This target poses a mixed chemical problem. One part of its surface is greasy, with F46, P49, L50 and P51 exposed. Close by lie basic residues (R4, R82, R118), acidic ones (E116, E117) and a loop, Q114 to R118, whose backbone can hydrogen-bond. A binder has to cover the grease and still satisfy the charges. The target is RNA 2',3'-cyclic phosphodiesterase from Gammaproteobacteria, and the binder is a 64-residue helical miniprotein. No measured affinities support anything below: structures and outcomes alike are computed.

Target: MAKRLFFGLWPSNRQREALRDPIKAAIGAVEGVPVLRGNWHITLVFLGPLPEQDIPALQAAAAEVTCDPFRLRLDRLEFWPRPKTACLLATGVPPALQSLHEALQGVAVKFGVQPEERFFRPHLTVVRRGRPFEPVPLAQPVLLEWSGFELLQSDSTPQGAQYSPLKQGSTDNS

Starting binder: MDFSEEELAELAEMEAEDLLEVFREYWREKNGSPSEDALLSPEFVREFREFIRFINELRRERRQ

Co-folded model of the target and the binder:
């Protein structure tokens, strides 16, 4: 049996509180289905379905990955037409975040997950099944800090996808 | 899989998570709407990884 997995930036409770009002303000006129705030995340590396037997080894390899602390300033809202999503984005990608993405891709390769041949564009999806709009700056930009990442799982439910940290020894606020 | 040139251009620009959903729909049609567990089977995983390899090859060709 496999689990659908990804490496991501998982907001702490405090970070979700910081996101709440800026997101509410940004998406007030946006058509679509708002993403539940318990599902907010930024994907670093999509792993997809991974055999459960590989998870302990994946966790061990991921535990060797470190990164310098970085700050990410989410400053605009964009509509992405293919997934029909509205996403928060940053003007620039901090070098530590780019290096973290690349290190985690290196881990993923060890488990048969091919790196995507495309640029890394970190984003936080806030609306699904949306309608197009022109990119707009956030009235309330959000500054978030991380010094690590989470291994996350995605589960299908009747209400849609549900994301959660995969159980291990570390906390959600690592 | 039989994709038009337009479809290939769209696939080349999609993120892996979206590609998984496209591949799940293709796989459902091929296999008669299998259970969610079958969409996590070893066979599904292998075929999805072959699909990603194909998309990456397409992306490389488009860069050159």
């Amino acid at each position: 049996m496999a689990k659908r997995l990804f490496f991501g930036l998982w907001p702490s409770n405090r970070q979700r509180e910081a996101l709440r009002d800026p997101i509410k303000a940004a998406i007030g006129a946006v058509e679509g289905v708002p993403v539940l705030r318990g599902n907010w995340h930024i994907t670093l590396v999509f792993l997809g379905p991974l055999p459960e037997q590989d998870i302990p080894a994946l966790q061990a390899a991921a535990a060797e990955v470190t990164c310098d602390p970085f700050r990410l300033r989410l400053d605009r809202l964009e509509f992405w037409p293919r997934p029909k999503t509205a996403c928060l984005l940053a003007t620039g990608v901090p070098p530590a975040l780019q290096s973290l993405h690349e290190a985690l891709q290196g881990v993923a390769v060890k488990f048969g997950v091919q790196p995507e041949e495309r640029f890394f564009r970190p984003h936080l999806t806030v609306v699904r099944r949306g309608r197009p709009f022109e990119p707009v700056p956030l009235a309330q930009p959000v500054l978030l800090e991380w010094s690590g990442f989470e291994l996350l799982q995605s589960d299908s439910t009747p209400q849609g996808a549900q994301y959660s940290p995969l159980k291990q020894g570390s906390t959600d606020n690592s | 899989m039989d994709f038009s040139e337009e479809e290939l251009a769209e696939l080349a620009e999609m993120e892996a998570e979206d590609l998984l959903e496209v591949f799940r729909e293709y796989w459902r049609e091929k296999n008669g709407s299998p259970s969610e567990d079958a969409l996590l089977s070893p066979e599904f995983v292998r075929e999805f990884r072959e699909f990603i390899r194909f998309i990456n090859e397409l992306r490389r060709e488009r860069r050159q």

The reference is the best design so far, beginning with the starting binder. Each mutant is compared with it.

## Positions 60 and 63

Problem: On helix 4, the binder's R60 and R63 both form salt bridges with the target's E117. The swaps are R to H at position 60 and R to N at position 63. Should this mutant be considered a downgrade from the reference?

Solution: Yes, a predicted downgrade; the reference stays. H60 keeps a hydrogen bond to E117, but N63 has no lasting contact. Neutral asparagine cannot replace arginine's charge opposite a glutamate, which probably contributes.

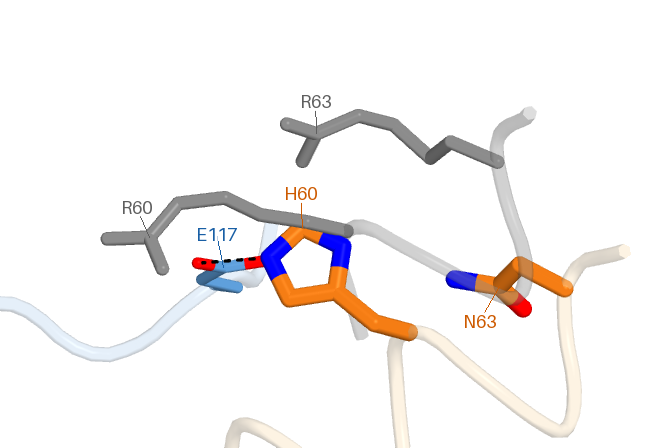
R to H at position 60 and R to N at position 63, near target E117; old side chains are gray, new ones orange, target residues blue. In every panel, a dashed line is a polar contact in that particular model; a bond that most other predictions lack is treated as absent in the text.

## Positions 14 and 15

Problem: M14 and E15 sit in the loop before helix 2, making only marginal contact with the target, near R82, E116 and R118. The swaps are M to Q at position 14 and E to K at position 15. We need a binder at least as good as the reference. Does this clear the bar?

Solution: No, it is predicted to fall short, and the reference stays. Q14 now lies against R82 and K15 hydrogen-bonds to H123, yet N56 loses its bond to the E117 backbone. A basic lysine near R118 may also be unwelcome.

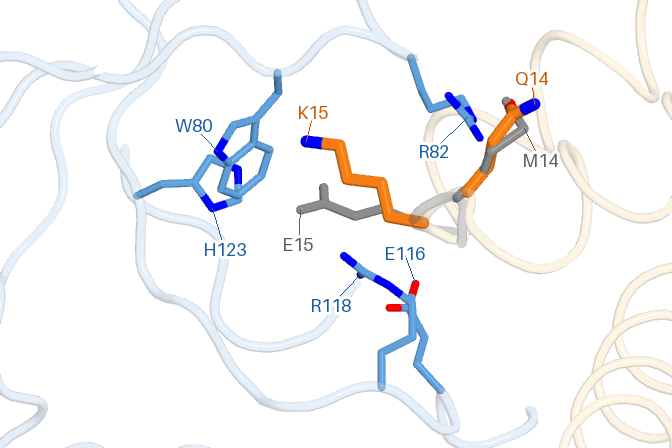
E to K at position 15 and M to Q at position 14, with target W80, R82, E116, R118 and H123.

## Position 16, first visit

Problem: A16 opens helix 2, touching the target's F46 and E116, and its backbone hydrogen-bonds to E116. The swap is A to L. Is the mutant a stronger or weaker binder than the reference?

Solution: Weaker, by prediction; the reference stays. The model places L16 without confidence, so contacts cannot explain the result. Leucine's extra bulk may be hard to fit here.

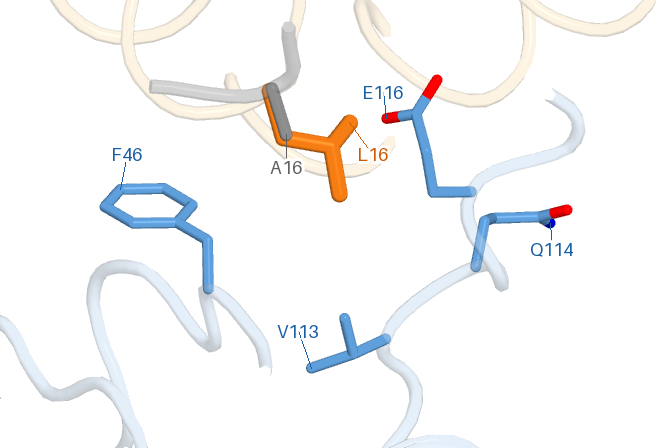
A to L at position 16, with target F46, V113, Q114 and E116.

## Position 52

Problem: I52, on helix 4, only grazes the target's Q114. Thinking about I to M here. Worth it?

Solution: Probably, yes: a gain in binding is predicted, and M52 joins the reference. It now rests against E116, although L40 loses its contact with R4. Methionine's longer, flexible side chain plausibly reaches what isoleucine could not.

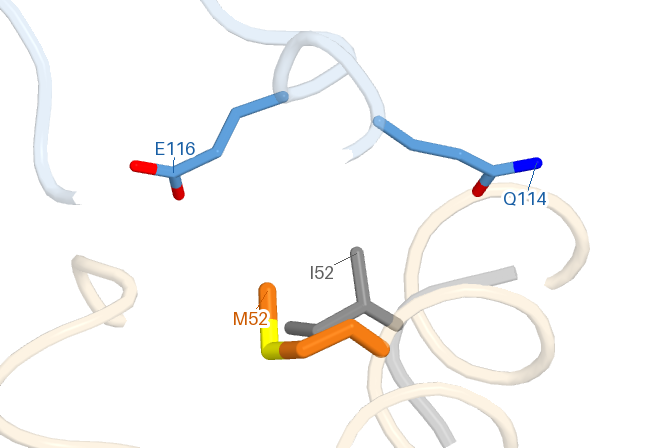
I to M at position 52, with target Q114 and E116.

## Positions 15, 17 and 21

Problem: In the new reference, E15 hydrogen-bonds to the target's H123, E17 touches F46 and hydrogen-bonds to Y163, and E21 forms a salt bridge with R4. Quick question: do E to H at position 15, E to D at position 17 and E to R at position 21 make the binder bind better?

Solution: No, it is predicted to bind worse, and the reference stays. H15 lies against W80 and D17 keeps only F46. R21 holds nothing steadily, as might be expected of an arginine offered to another arginine.

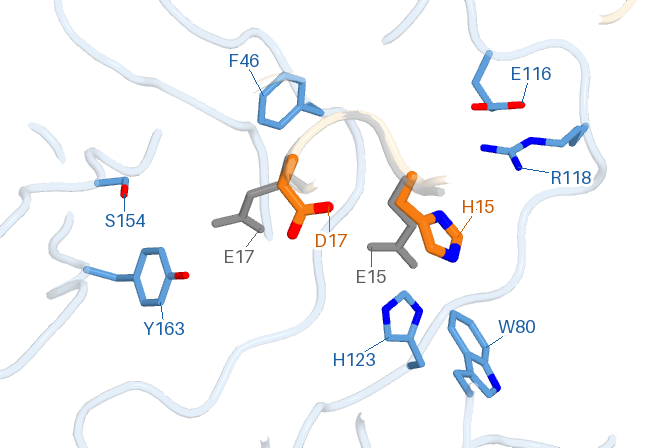
E to H at position 15 and E to D at position 17, with target F46, W80, E116, R118, H123, S154 and Y163.

## Positions 52 and 63

Problem: M52 rests against the target's E116, while R63 pairs with E117 and also hydrogen-bonds to its backbone. The swaps are M to I at position 52, undoing the earlier change, and R to W at position 63. Might this mutant bind more poorly?

Solution: Yes, poorer binding is expected; the reference stays. I52 loses its steady contact. W63 still covers E117, but an uncharged ring cannot form the salt bridge, a likely part of the cost.

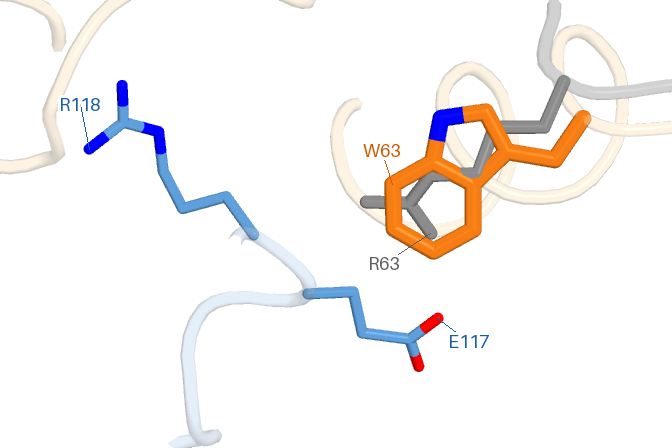
R to W at position 63, with target E117 and R118.

## Position 18, first visit

Problem: D18, on helix 2, just brushes the target's P83. The swap is D to E. Should this mutant be considered a downgrade from the reference?

Solution: Yes, a downgrade by prediction, and the reference stays. E18 does gain a salt bridge with R82, but E10 loses its own contact with R82, E15 its bond to H123 and M52 its hold on E116. Perhaps the new charge pair simply costs more than it brings.

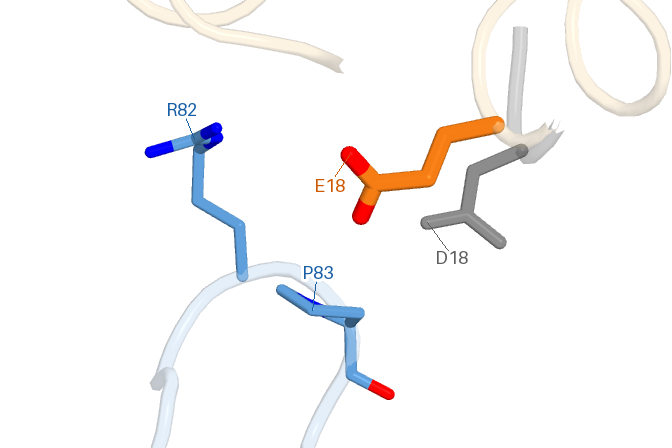
D to E at position 18, with target R82 and P83.

## Positions 16 and 59

Problem: A16 touches the target's F46 and E116; R59, on helix 4, forms a salt bridge with E116. The swaps are A to D at position 16 and R to W at position 59. We need a binder at least as good as the reference. Does this one qualify?

Solution: No, it is predicted to fall far short, and the reference stays. D16 pairs with R118 but sits close to E116, where two negative charges probably repel. W59 still covers E117 and R118, without the salt bridge.

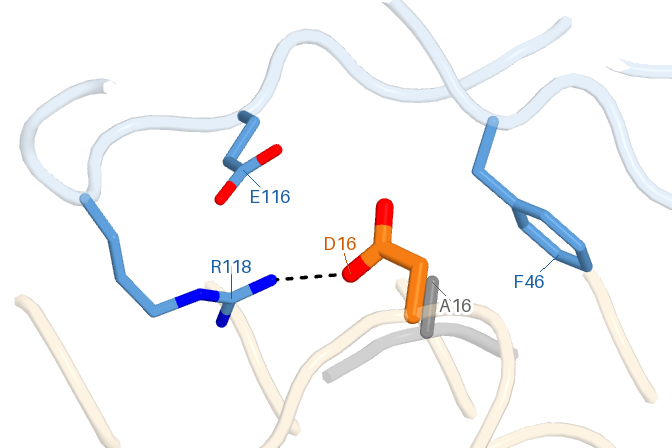
A to D at position 16, with target F46, E116 and R118.

## Positions 10, 17 and 60

Problem: E10 lies against the target's R82, E17 meets F46 and Y163, and R60 pairs with E117. The swaps are E to V at position 10, E to M at position 17 and R to W at position 60. Is the mutant stronger or weaker than the reference?

Solution: Much weaker, by prediction; the reference stays. No new side chain is placed reliably, so the contacts give no explanation. All three swaps do remove charge, which may matter beside R82 and E117.

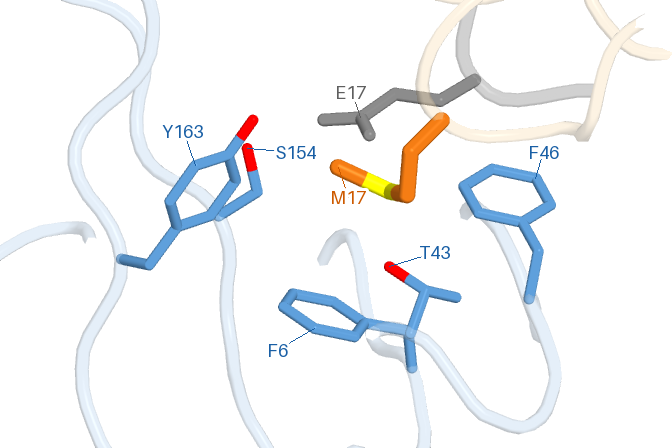
E to M at position 17, with target F6, T43, F46, S154 and Y163.

## Positions 18, 44 and 45

Problem: F44 and V45, on helix 4, both cover the target's P49, while D18 stays at the edge near P83. Thinking about D to M at position 18, F to V at position 44 and V to L at position 45. Worth it?

Solution: Probably not; binding is predicted to fall sharply, and the reference stays. The new side chains have no dependable placement, so the cause stays open. Valine is smaller than phenylalanine and may cover P49 less well.

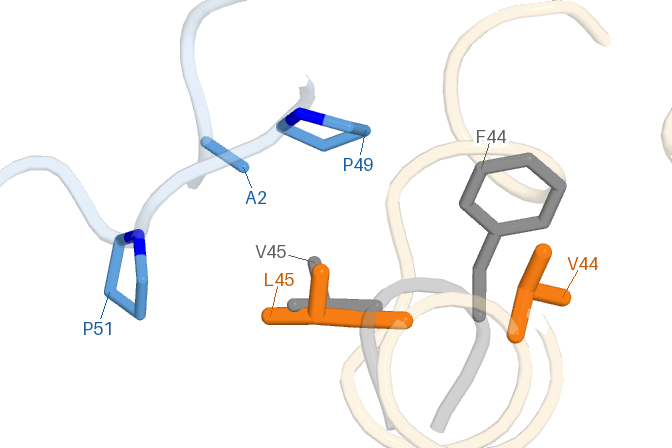
V to L at position 45 and F to V at position 44, with target A2, P49 and P51.

## Positions 15, 16 and 48

Problem: E15 hydrogen-bonds to the target's H123, A16 touches F46 and E116, and F48, on helix 4, covers F46 and P49. Quick question: do E to S at position 15, A to N at position 16 and F to Y at position 48 improve binding?

Solution: Yes, binding is predicted to go up, and all three swaps join the reference. S15 moves onto R118, and Y48 keeps P49. N16 retains the backbone bond to E116, and its side chain adds one to the Q114 backbone, which alanine could not. That may help, though the swaps were not tested separately.

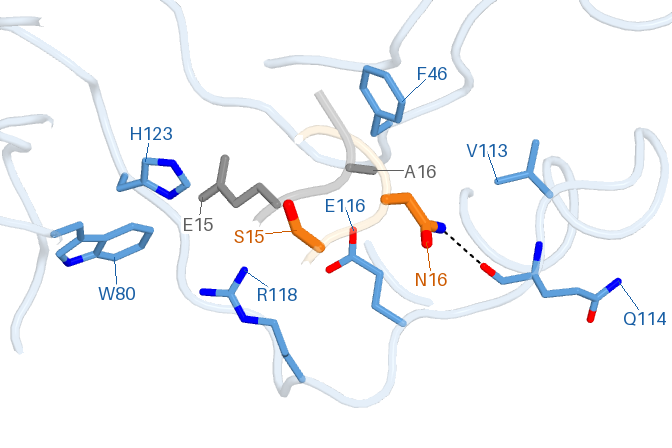
A to N at position 16 and E to S at position 15, with target F46, W80, V113, Q114, E116, R118 and H123.

## Positions 37 and 56

Problem: D37, on helix 3, is only marginally in touch with the target's M1, and N56, on helix 4, lies against Q114. The swaps are D to E at position 37 and N to A at position 56. Might this mutant bind more poorly?

Solution: No; it should bind better, and both swaps join the reference. E37 now rests on M1, perhaps because glutamate is longer. A56 keeps Q114, and R49 regains a hydrogen bond to the F111 backbone. The two effects cannot be separated.

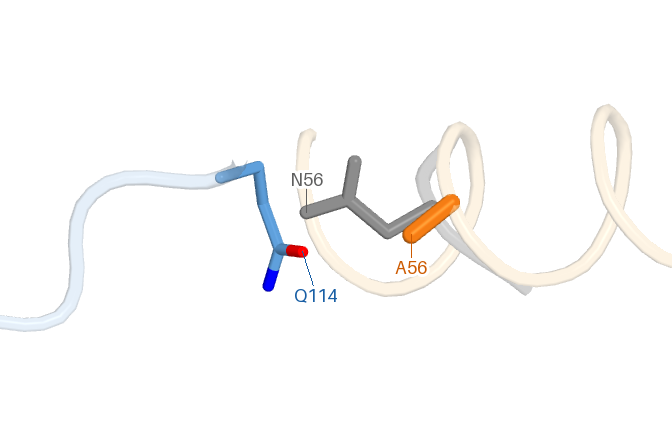
N to A at position 56, with target Q114.

## Position 59

Problem: R59 forms a salt bridge with the target's E116 and covers E117. The swap is R to N. Should this mutant be considered a downgrade from the reference?

Solution: No, essentially a lateral move by prediction, so the reference stays. N59 still touches E117 but has no charge to offer E116. That salt bridge apparently contributes little here.

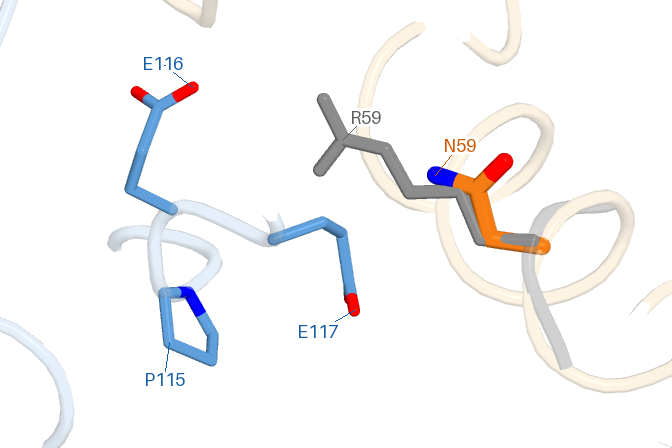
R to N at position 59, with target P115, E116 and E117.

## Position 24

Problem: R24, on helix 2, sits close to the target's R4, like charge facing like. The swap is R to E. We need a binder at least as good as the reference. Does this clear the bar?

Solution: Yes, it is predicted to match it, but without a gain the reference stays. E24 forms a salt bridge with R4. Repairing the charge clash looks sensible, yet it seems to be worth little at this spot.

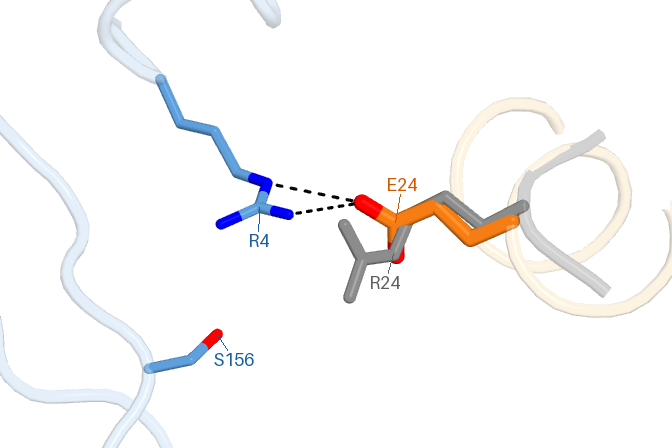
R to E at position 24, with target R4 and S156.

## Positions 16, 17 and 49

Problem: N16 hydrogen-bonds to the target's Q114 backbone, E17 touches F46, and R49, on helix 4, hydrogen-bonds to the F111 backbone. The swaps are N to M at position 16, E to M at position 17 and R to Q at position 49. Is the mutant stronger or weaker than the reference?

Solution: Far weaker, by prediction; the reference stays. M16 covers F46, Q114 and E116, and M17 keeps F46, but the side-chain hydrogen bonds from positions 16 and 49 are gone. Added grease probably does not repay them.

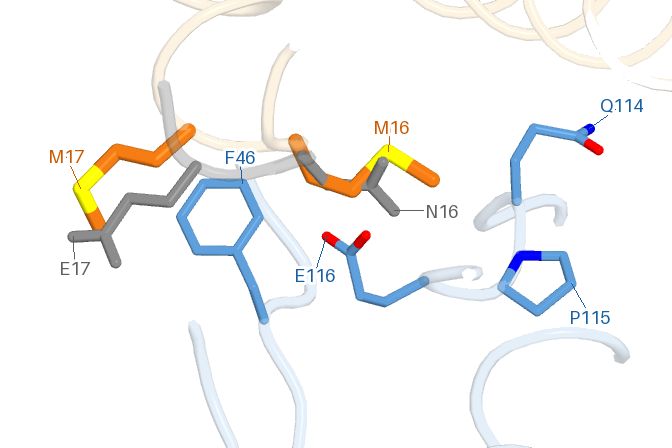
N to M at position 16 and E to M at position 17, with target F46, Q114, P115 and E116.

## Positions 15, 17 and 63

Problem: S15 lies against the target's R118, E17 touches F46, and R63 pairs with E117. Thinking about S to Q at position 15, E to Y at position 17 and R to A at position 63. Worth it?

Solution: Probably not; binding is predicted to fall, and the reference stays. Q15 has only glancing contacts and Y17 keeps F46. A63 reaches nothing steadily, and without a charge it cannot pair with E117, a likely part of the loss.

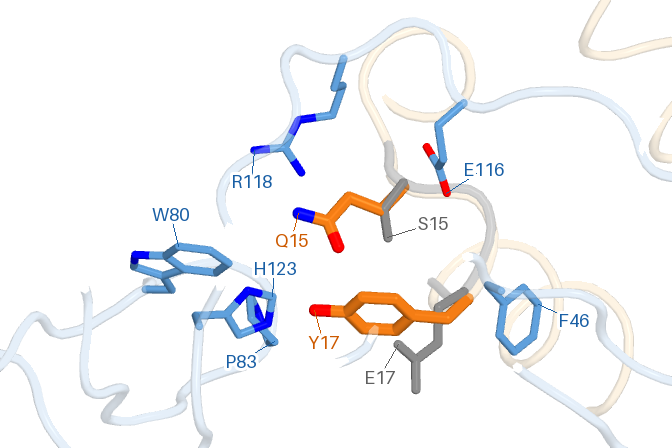
E to Y at position 17 and S to Q at position 15, with target F46, W80, P83, E116, R118 and H123.

## What this target wants

The best design overall is the mutant with E37 and A56, which also carries S15, N16, Y48 and M52. It is predicted to bind far better than the starting binder.

Final binder: MDFSEEELAELAEMSNEDLLEVFREYWREKNGSPSEEALLSPEFVREYREFMRFIAELRRERRQ

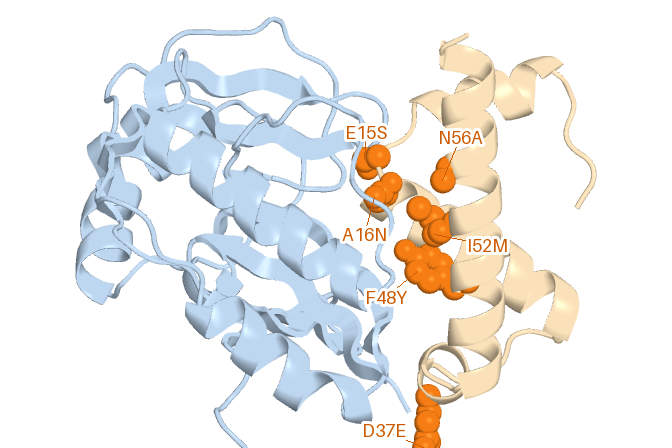
The whole final complex, target pale blue and binder pale orange, with side chains that differ from the start as orange spheres.

The predictions favor a polar, compact residue at position 16, beside Q114 and E116: asparagine appears in a winning combination, while leucine alone, and aspartate or methionine in company, lose. Position 52 favors methionine over isoleucine, the clearest single-swap lesson. Position 63 favors arginine opposite E117, since asparagine, tryptophan and alanine all accompany losses, though never alone. Small serine suits position 15 better than lysine, histidine or glutamine did, again always in company.

Along the greasy patch, L20, V45 and Y48 cover F46 and the prolines, and arginine at position 49 holds the F111 backbone. Glutamate at position 17 is best left alone, as every replacement came with a loss. Positions 24 and 59 tolerate change. What to avoid is acid beside E116, and trading hydrogen bonds for grease. A new salt bridge is no guarantee either: at positions 18 and 24 it brought no predicted gain.